Side-chain changes in a minibinder against a DUF1273 protein

The target is the DUF1273 domain-containing protein from Desulforamulus aeronauticus DSM 10349.

Target sequence: MKEILNQLNAETAATFVAAHMDRYRFGGEEDPPHFRQTQKDLHKTVITMYRETGIYQYLIGIRPGFDLWAAEMILDIIEKNEKIELYCVLPFKNQAHKWSKKNHTRYAQILERSTGVLRFGTGTYFQNCYVSLDAFLVNHAHTLIAVSGKESKPQHHSRLMIDRARDNGNRIIFIA

Starting binder: DEILEMLQAIISILYNAIYRVDEEEERAEGGGESEERRRRRERRREMLVRMLNALLREFDFEMLKRLNQ

In silico complex, binder last:
Amino acid sequence: MKEILNQLNAETAATFVAAHMDRYRFGGEEDPPHFRQTQKDLHKTVITMYRETGIYQYLIGIRPGFDLWAAEMILDIIEKNEKIELYCVLPFKNQAHKWSKKNHTRYAQILERSTGVLRFGTGTYFQNCYVSLDAFLVNHAHTLIAVSGKESKPQHHSRLMIDRARDNGNRIIFIA
Amino acid sequence: DEILEMLQAIISILYNAIYRVDEEEERAEGGGESEERRRRRERRREMLVRMLNALLREFDFEMLKRLNQ
Repeated sequence: MKEILNQLNAETAATFVAAHMDRYRFGGEEDPPHFRQTQKDLHKTVITMYRETGIYQYLIGIRPGFDLWAAEMILDIIEKNEKIELYCVLPFKNQAHKWSKKNHTRYAQILERSTGVLRFGTGTYFQNCYVSLDAFLVNHAHTLIAVSGKESKPQHHSRLMIDRARDNGNRIIFIA
Repeated sequence: DEILEMLQAIISILYNAIYRVDEEEERAEGGGESEERRRRRERRREMLVRMLNALLREFDFEMLKRLNQ
């Protein structure tokens, strides 16, 4: 844990937020047509940022839906560029125990293949733990990649994460 | 851990308060609300967000202290 914290540099780290984190679930809704272009744009953004700004560390909170896809995208990029790093930030123990078998398998593989795993908090669930997790991501990754999607209004916690990134002076990159 | 529990409780209260402000904003969409009322709600939201962010910074600091032990 302490060694992972020493490896992180907020100025070279990025994180993600989606306007509707749960709408990108990969169960029976794996490839909505709108999301395919967003996927290409996100992939290009990661590669471009590495080349142009040296951002190479990705901190992801590992929620079902968008986070799982984003983590898998980073892992695919790591296979072609070993300098890219993925750090999974987990809000509590056993968060995936009620997930579908498919998503639990994806979760386990993501954790195994990642550069490091950070367990946030005491390891037990607490109310609004994801608000505190999002704040940790913003504080330790000074670039936020924000996916707006087709919806005109983000979920409240996504709006708050963007608000916090602005208050912190972080760079925000908006992807449609 | 009394410090973390206290911070979490206050963070939850502020998060829920902001959630209610955002619900008020949604109900006001479509017109009929004065500019003065809209600006008051926006100022209130901004204050709550700043308070929440300050507490989240304290929570992050306390968590980092425990992770370094």

Every structure and outcome here comes from computation, and none has been measured.

1. Q: Binder Ser12 hydrogen-bonds to target Asn128, and binder Phe59 rests against target Phe120, Phe126 and Ser132. Do Ser12→Asn and Phe59→His together improve the fit? A: Yes, predicted binding improves, and this becomes the working design. Asn12 keeps the hydrogen bond and also meets target Gln127, while His59 retains both aromatic neighbours. Neither change can be credited alone.

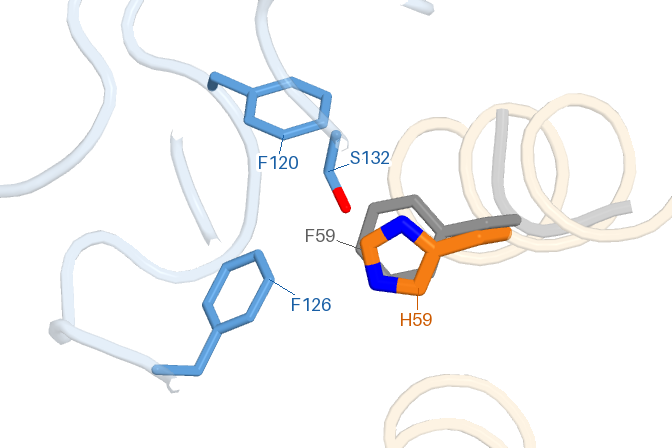
Phe59→His beside target Phe120, Phe126 and Ser132, with the old side chain gray, the new one orange and target residues blue. These views use one predicted model apiece and draw its polar contacts as dashes; the description keeps to bonds found in a majority of the models.

2. Q: Binder Leu56, in helix 2, lies against target Val131, Ser132, Ala135 and Arg164. How does Leu56→Ala affect binding? A: Predicted binding is about the same, so leucine stays. Alanine only grazes the target, but new contacts elsewhere, including binder Leu52 against target Arg164, may compensate.

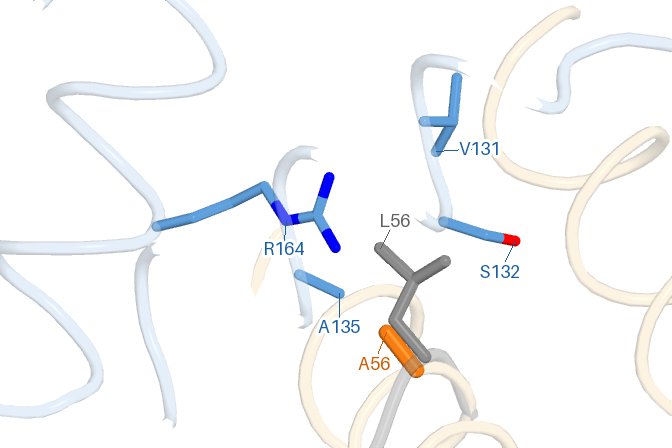
Leu56→Ala beside target Val131, Ser132, Ala135 and Arg164.

3. Q: Binder Gln8, in helix 1, leans on target Phe126. Is Gln8→Arg predicted to beat the working design? A: Yes, it is an improvement and is kept. Arg8 meets the same ring. A cation against an aromatic face can be favorable, though the contacts alone do not explain the gain.

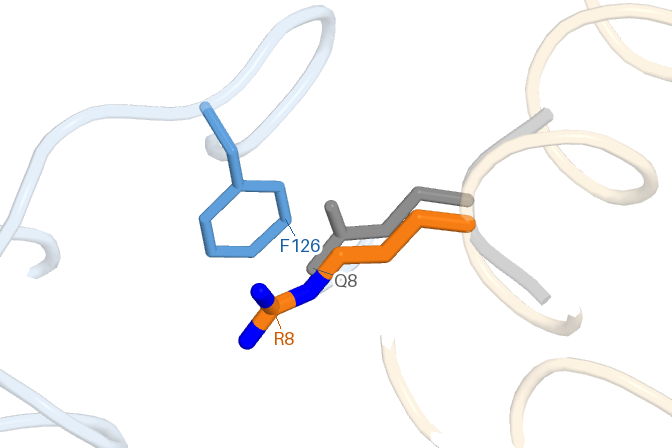
Gln8→Arg beside target Phe126.

4. Q: Near the binder's C-terminus, Leu67 brushes target Leu5, Arg119 and Gly121. Does Leu67→Gln improve complementarity? A: No, modelled binding hardly moves, and leucine stays. Glutamine contacts target Met1 and hydrogen-bonds to the backbone of Arg119 and Gly121, perhaps only repaying the cost of shedding water.

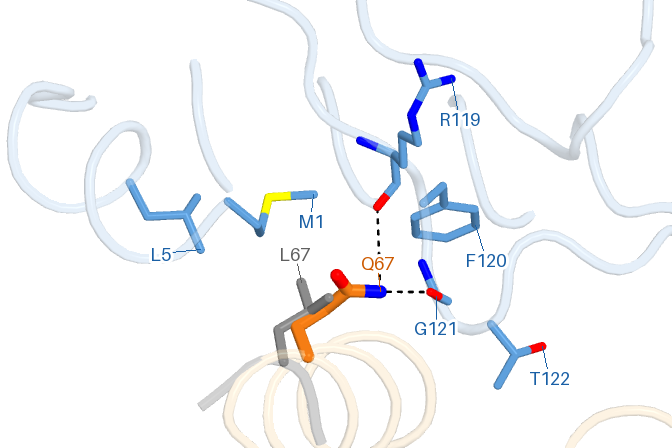
Leu67→Gln beside target Met1, Leu5, Arg119 and Gly121.

5. Q: Binder Leu52 sits against target Leu160. What does Leu52→Val do to binding? A: Predicted binding is greatly impaired, and the change is dropped. The binder can no longer be placed reliably. Valine may be too short to reach Leu160, and its branching near the backbone suits a helix less well.

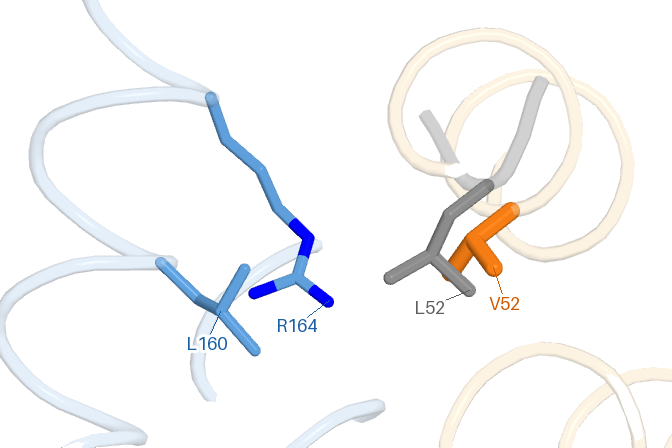
Leu52→Val beside target Leu160 and Arg164.

6. Q: Binder Arg45, in helix 2, forms a salt bridge with target Asp163 and lies against target Arg159 despite their like charges. Is Arg45→Leu a predicted improvement? A: No, it is a large step backward, so arginine stays. No dependable binding arrangement emerges. Losing the bridge probably outweighs any relief from repulsion.

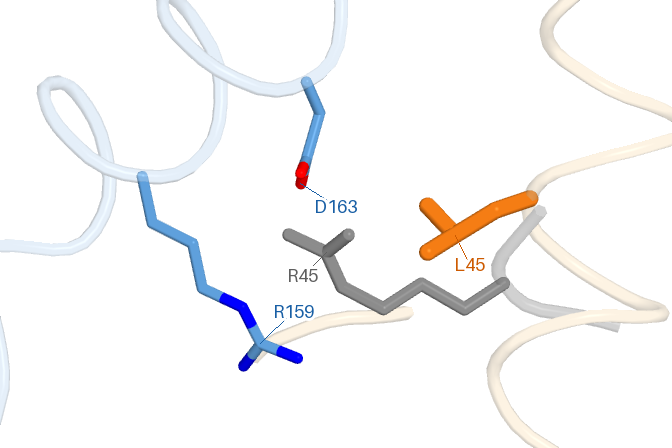
Arg45→Leu laid onto the earlier design's pose, beside target Arg159 and Asp163.

7. Q: With binder Arg45 still against target Arg159 and Asp163, does Arg45→Ala give a better fit? A: No, computed binding worsens sharply, and this variant is discarded. Its placement is again uncertain. Since small and bulky nonpolar replacements both suffer, arginine's charge and reach seem to be what matters.

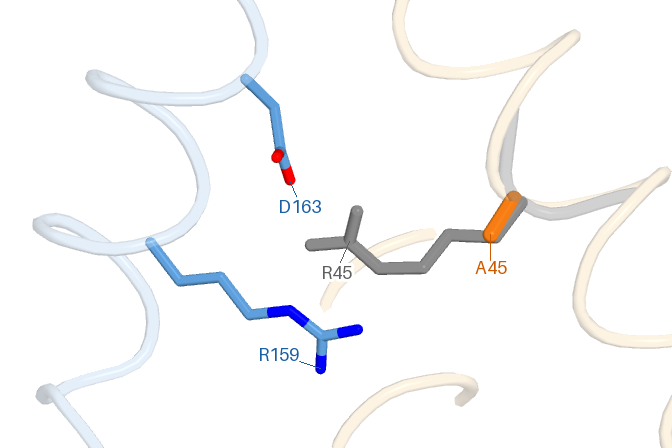
Arg45→Ala laid onto the earlier design's pose, beside target Arg159 and Asp163.

8. Q: Binder Asn12 touches target Gln127 and hydrogen-bonds to Asn128, while binder Asn53 touches target Arg164 and hydrogen-bonds to Asp167. What follows from Asn12→Phe with Asn53→Glu? A: Predicted binding is far weaker, and both asparagines stay. The model finds no convincing placement. Phenylalanine cannot supply the side-chain hydrogen bond, and glutamate may repel Asp167, so either or both could be responsible.

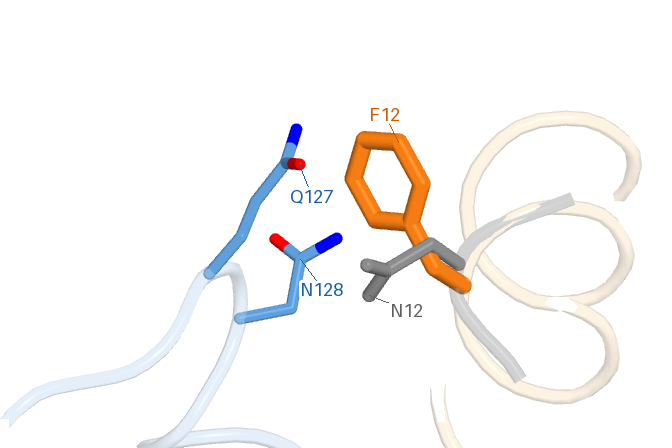
Asn12→Phe laid onto the earlier design's pose, beside target Gln127 and Asn128.

9. Q: Return to binder Leu52 and its partner, target Leu160. Is Leu52→Met expected to surpass the working design? A: No, they are roughly equal, and leucine remains. Methionine preserves the contact. Set beside valine, this suggests that the position needs a hydrophobic side chain with enough reach.

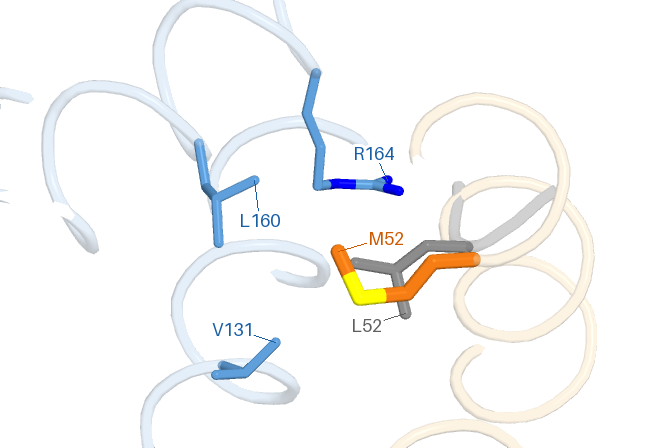
Leu52→Met beside target Val131, Leu160 and Arg164.

10. Q: Binder Glu26 grazes target Lys153, and binder Leu67 skims target Leu5, Arg119 and Gly121. Do Glu26→Val and Leu67→Tyr improve complementarity? A: No, predicted binding is essentially unchanged, and neither is kept. Val26 has no consistent partner, while Tyr67 lies against target Met1, Leu5 and Arg119. Both positions may matter little, or their effects may cancel.

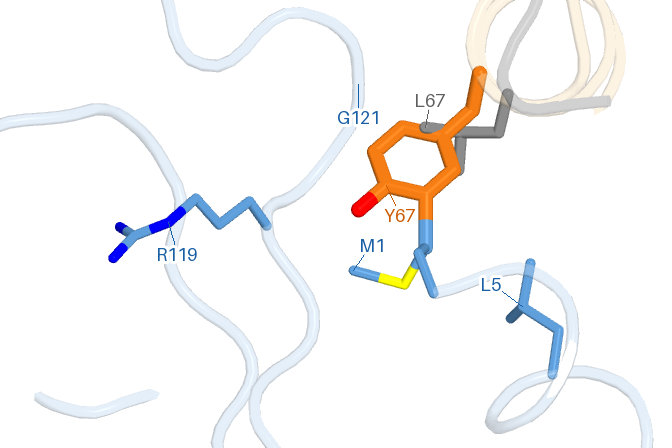
Leu67→Tyr beside target Met1, Leu5, Arg119 and Gly121.

11. Q: Binder Asp60, in helix 2, hydrogen-bonds to target His140. How would you describe the effect of Asp60→Glu? A: Modelled binding improves, and the change joins the working design. Glu60 keeps that bond, adds one to target Asn139 and rests on Phe136. The extra methylene probably supplies useful reach, even though binder His59 loses its contact with target Phe120.

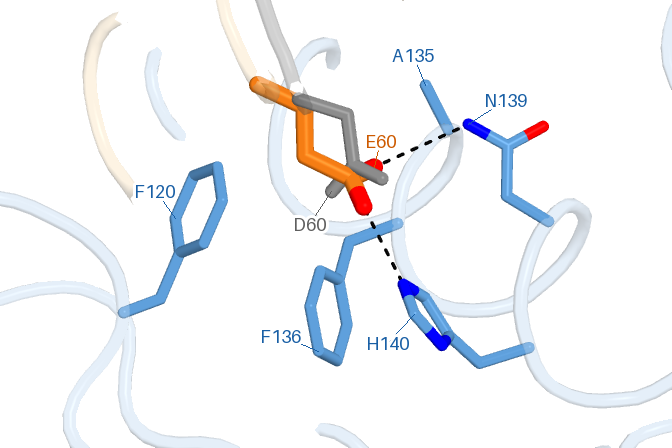
Asp60→Glu beside target Phe136, Asn139 and His140.

12. Q: Binder Leu67 now rests on target Met1. In this setting, is Leu67→Gln predicted to do better? A: No, it comes out about level and is set aside. Glutamine again touches Met1 and bonds to the target backbone at Arg119 and Gly121. Hydrogen bonds this near the binder's end apparently add little.

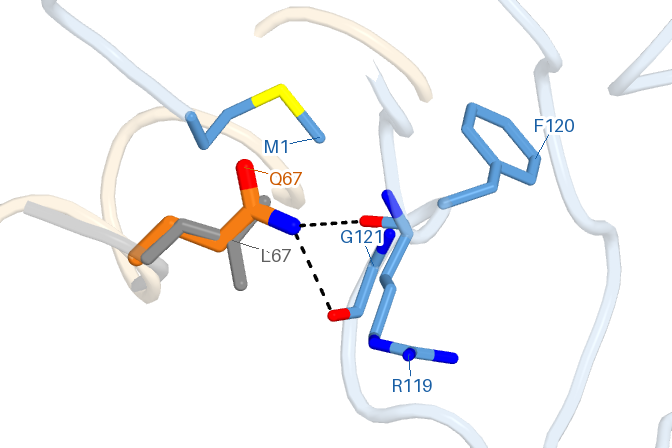
Leu67→Gln beside target Met1, Arg119, Phe120 and Gly121.

13. Q: Binder Arg57 lightly touches target Asn139, Asp167 and Asn168. Does Arg57→Asp make a better match? A: Yes, predicted binding improves, and the change is carried forward. Asp57 forms a salt bridge with target Arg164, so the reversed charge probably helps by giving that arginine a partner.

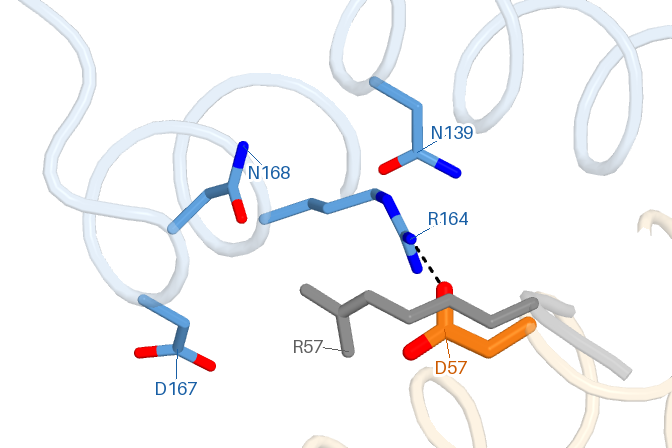
Arg57→Asp beside target Asn139, Arg164, Asp167 and Asn168.

14. Q: Binder Val49, in helix 2, makes glancing contact with target Leu160, Asp163 and Asp167. What is the effect of Val49→Ala? A: Computed binding is severely impaired, so valine stays. The variant has no reliable placement. Such light contacts do not explain the loss, though valine might support the packing around it.

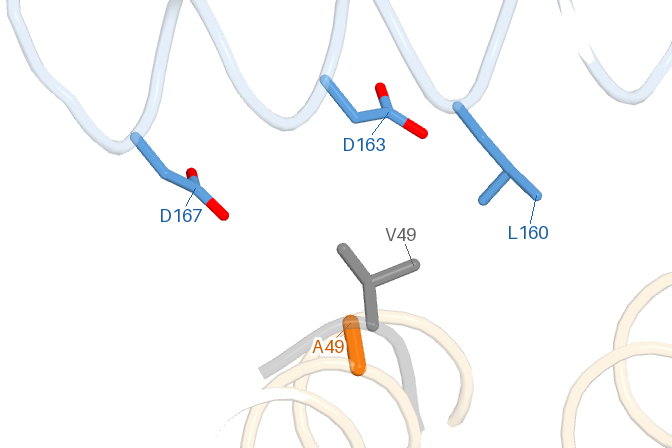
Val49→Ala laid onto the earlier design's pose, beside target Leu160, Asp163 and Asp167.

15. Q: Binder Leu67 still contacts target Met1. Is Leu67→Ala a predicted advance on the working design? A: No, the two are roughly equal, and leucine is retained. Alanine also reaches Met1, and binder Asp57 gains a hydrogen bond to target Asn139. Bulk at position 67 appears dispensable.

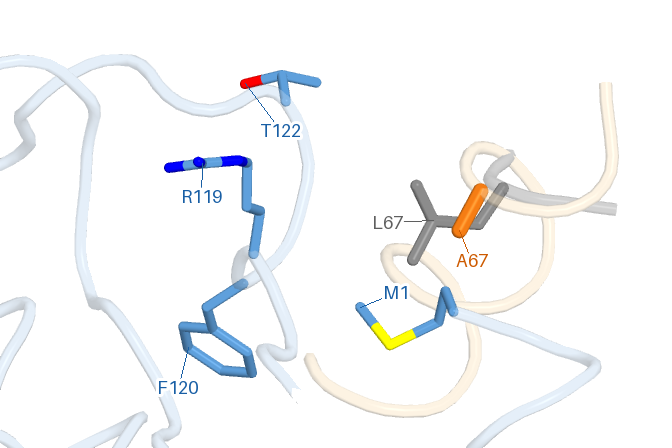
Leu67→Ala beside target Met1, Arg119, Phe120 and Thr122.

16. Q: Binder Arg8 lies on target Phe126, and binder Asp57 pairs with target Arg164. Do Arg8→Gln and Asp57→Tyr improve the fit? A: No, predicted binding worsens greatly, and neither is adopted. Gln8 still touches Phe126, while Tyr57 trades the salt bridge for hydrogen bonds to target Asn139 and Asn168. Binder Asn12 also loses a hydrogen bond to target Gln127. Each change removes a residue that helped earlier, so both may contribute.

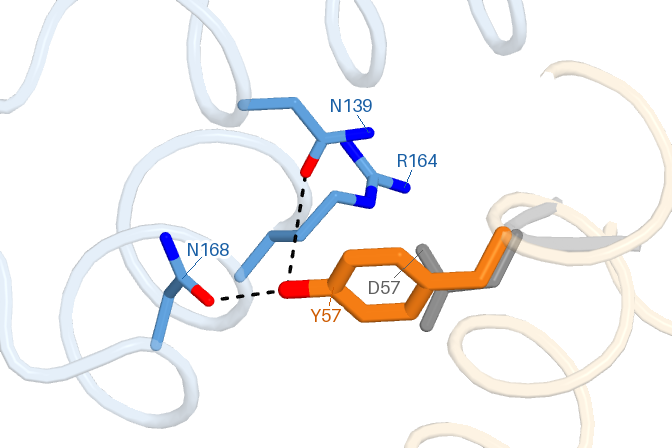
Asp57→Tyr beside target Asn139, Arg164 and Asn168.

The best design overall carries Gln8→Arg, Ser12→Asn, Arg57→Asp, Phe59→His and Asp60→Glu. It is predicted to bind far better than the starting binder, and its interface is modelled with confidence.

Final binder: DEILEMLRAIINILYNAIYRVDEEEERAEGGGESEERRRRRERRREMLVRMLNALLDEHEFEMLKRLNQ

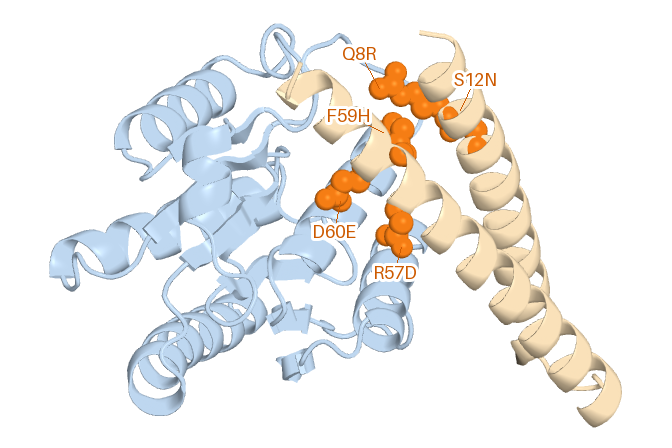
The final complex, with the target pale blue, the binder pale orange and side chains that differ from the start as orange spheres.

What, then, does this target want? Along binder helix 1, the predictions favor arginine at 8 against target Phe126. Asparagine at 12, bonding to target Gln127 and Asn128, is favored jointly with histidine at 59 in helix 2. Binder Tyr15, Ile18 and Tyr19 cover the patch around target His156 and Leu160, while binder Asp22, Glu25 and Glu29 pair with target Arg159 or Lys153, though no variant tests these positions.

Along helix 2, the predictions favor arginine at 45 for target Asp163, valine over alanine at 49, and leucine or methionine at 52 for target Leu160. They also favor aspartate at 57 for target Arg164, and glutamate at 60 to reach target Asn139 and His140. Binder position 56 tolerates alanine, and 67 accepts varied side chains without clear gain.

The predictions argue against making binder position 45 nonpolar or shortening 49 or 52. They also disfavor Phe12 combined with Glu53, and Gln8 combined with Tyr57.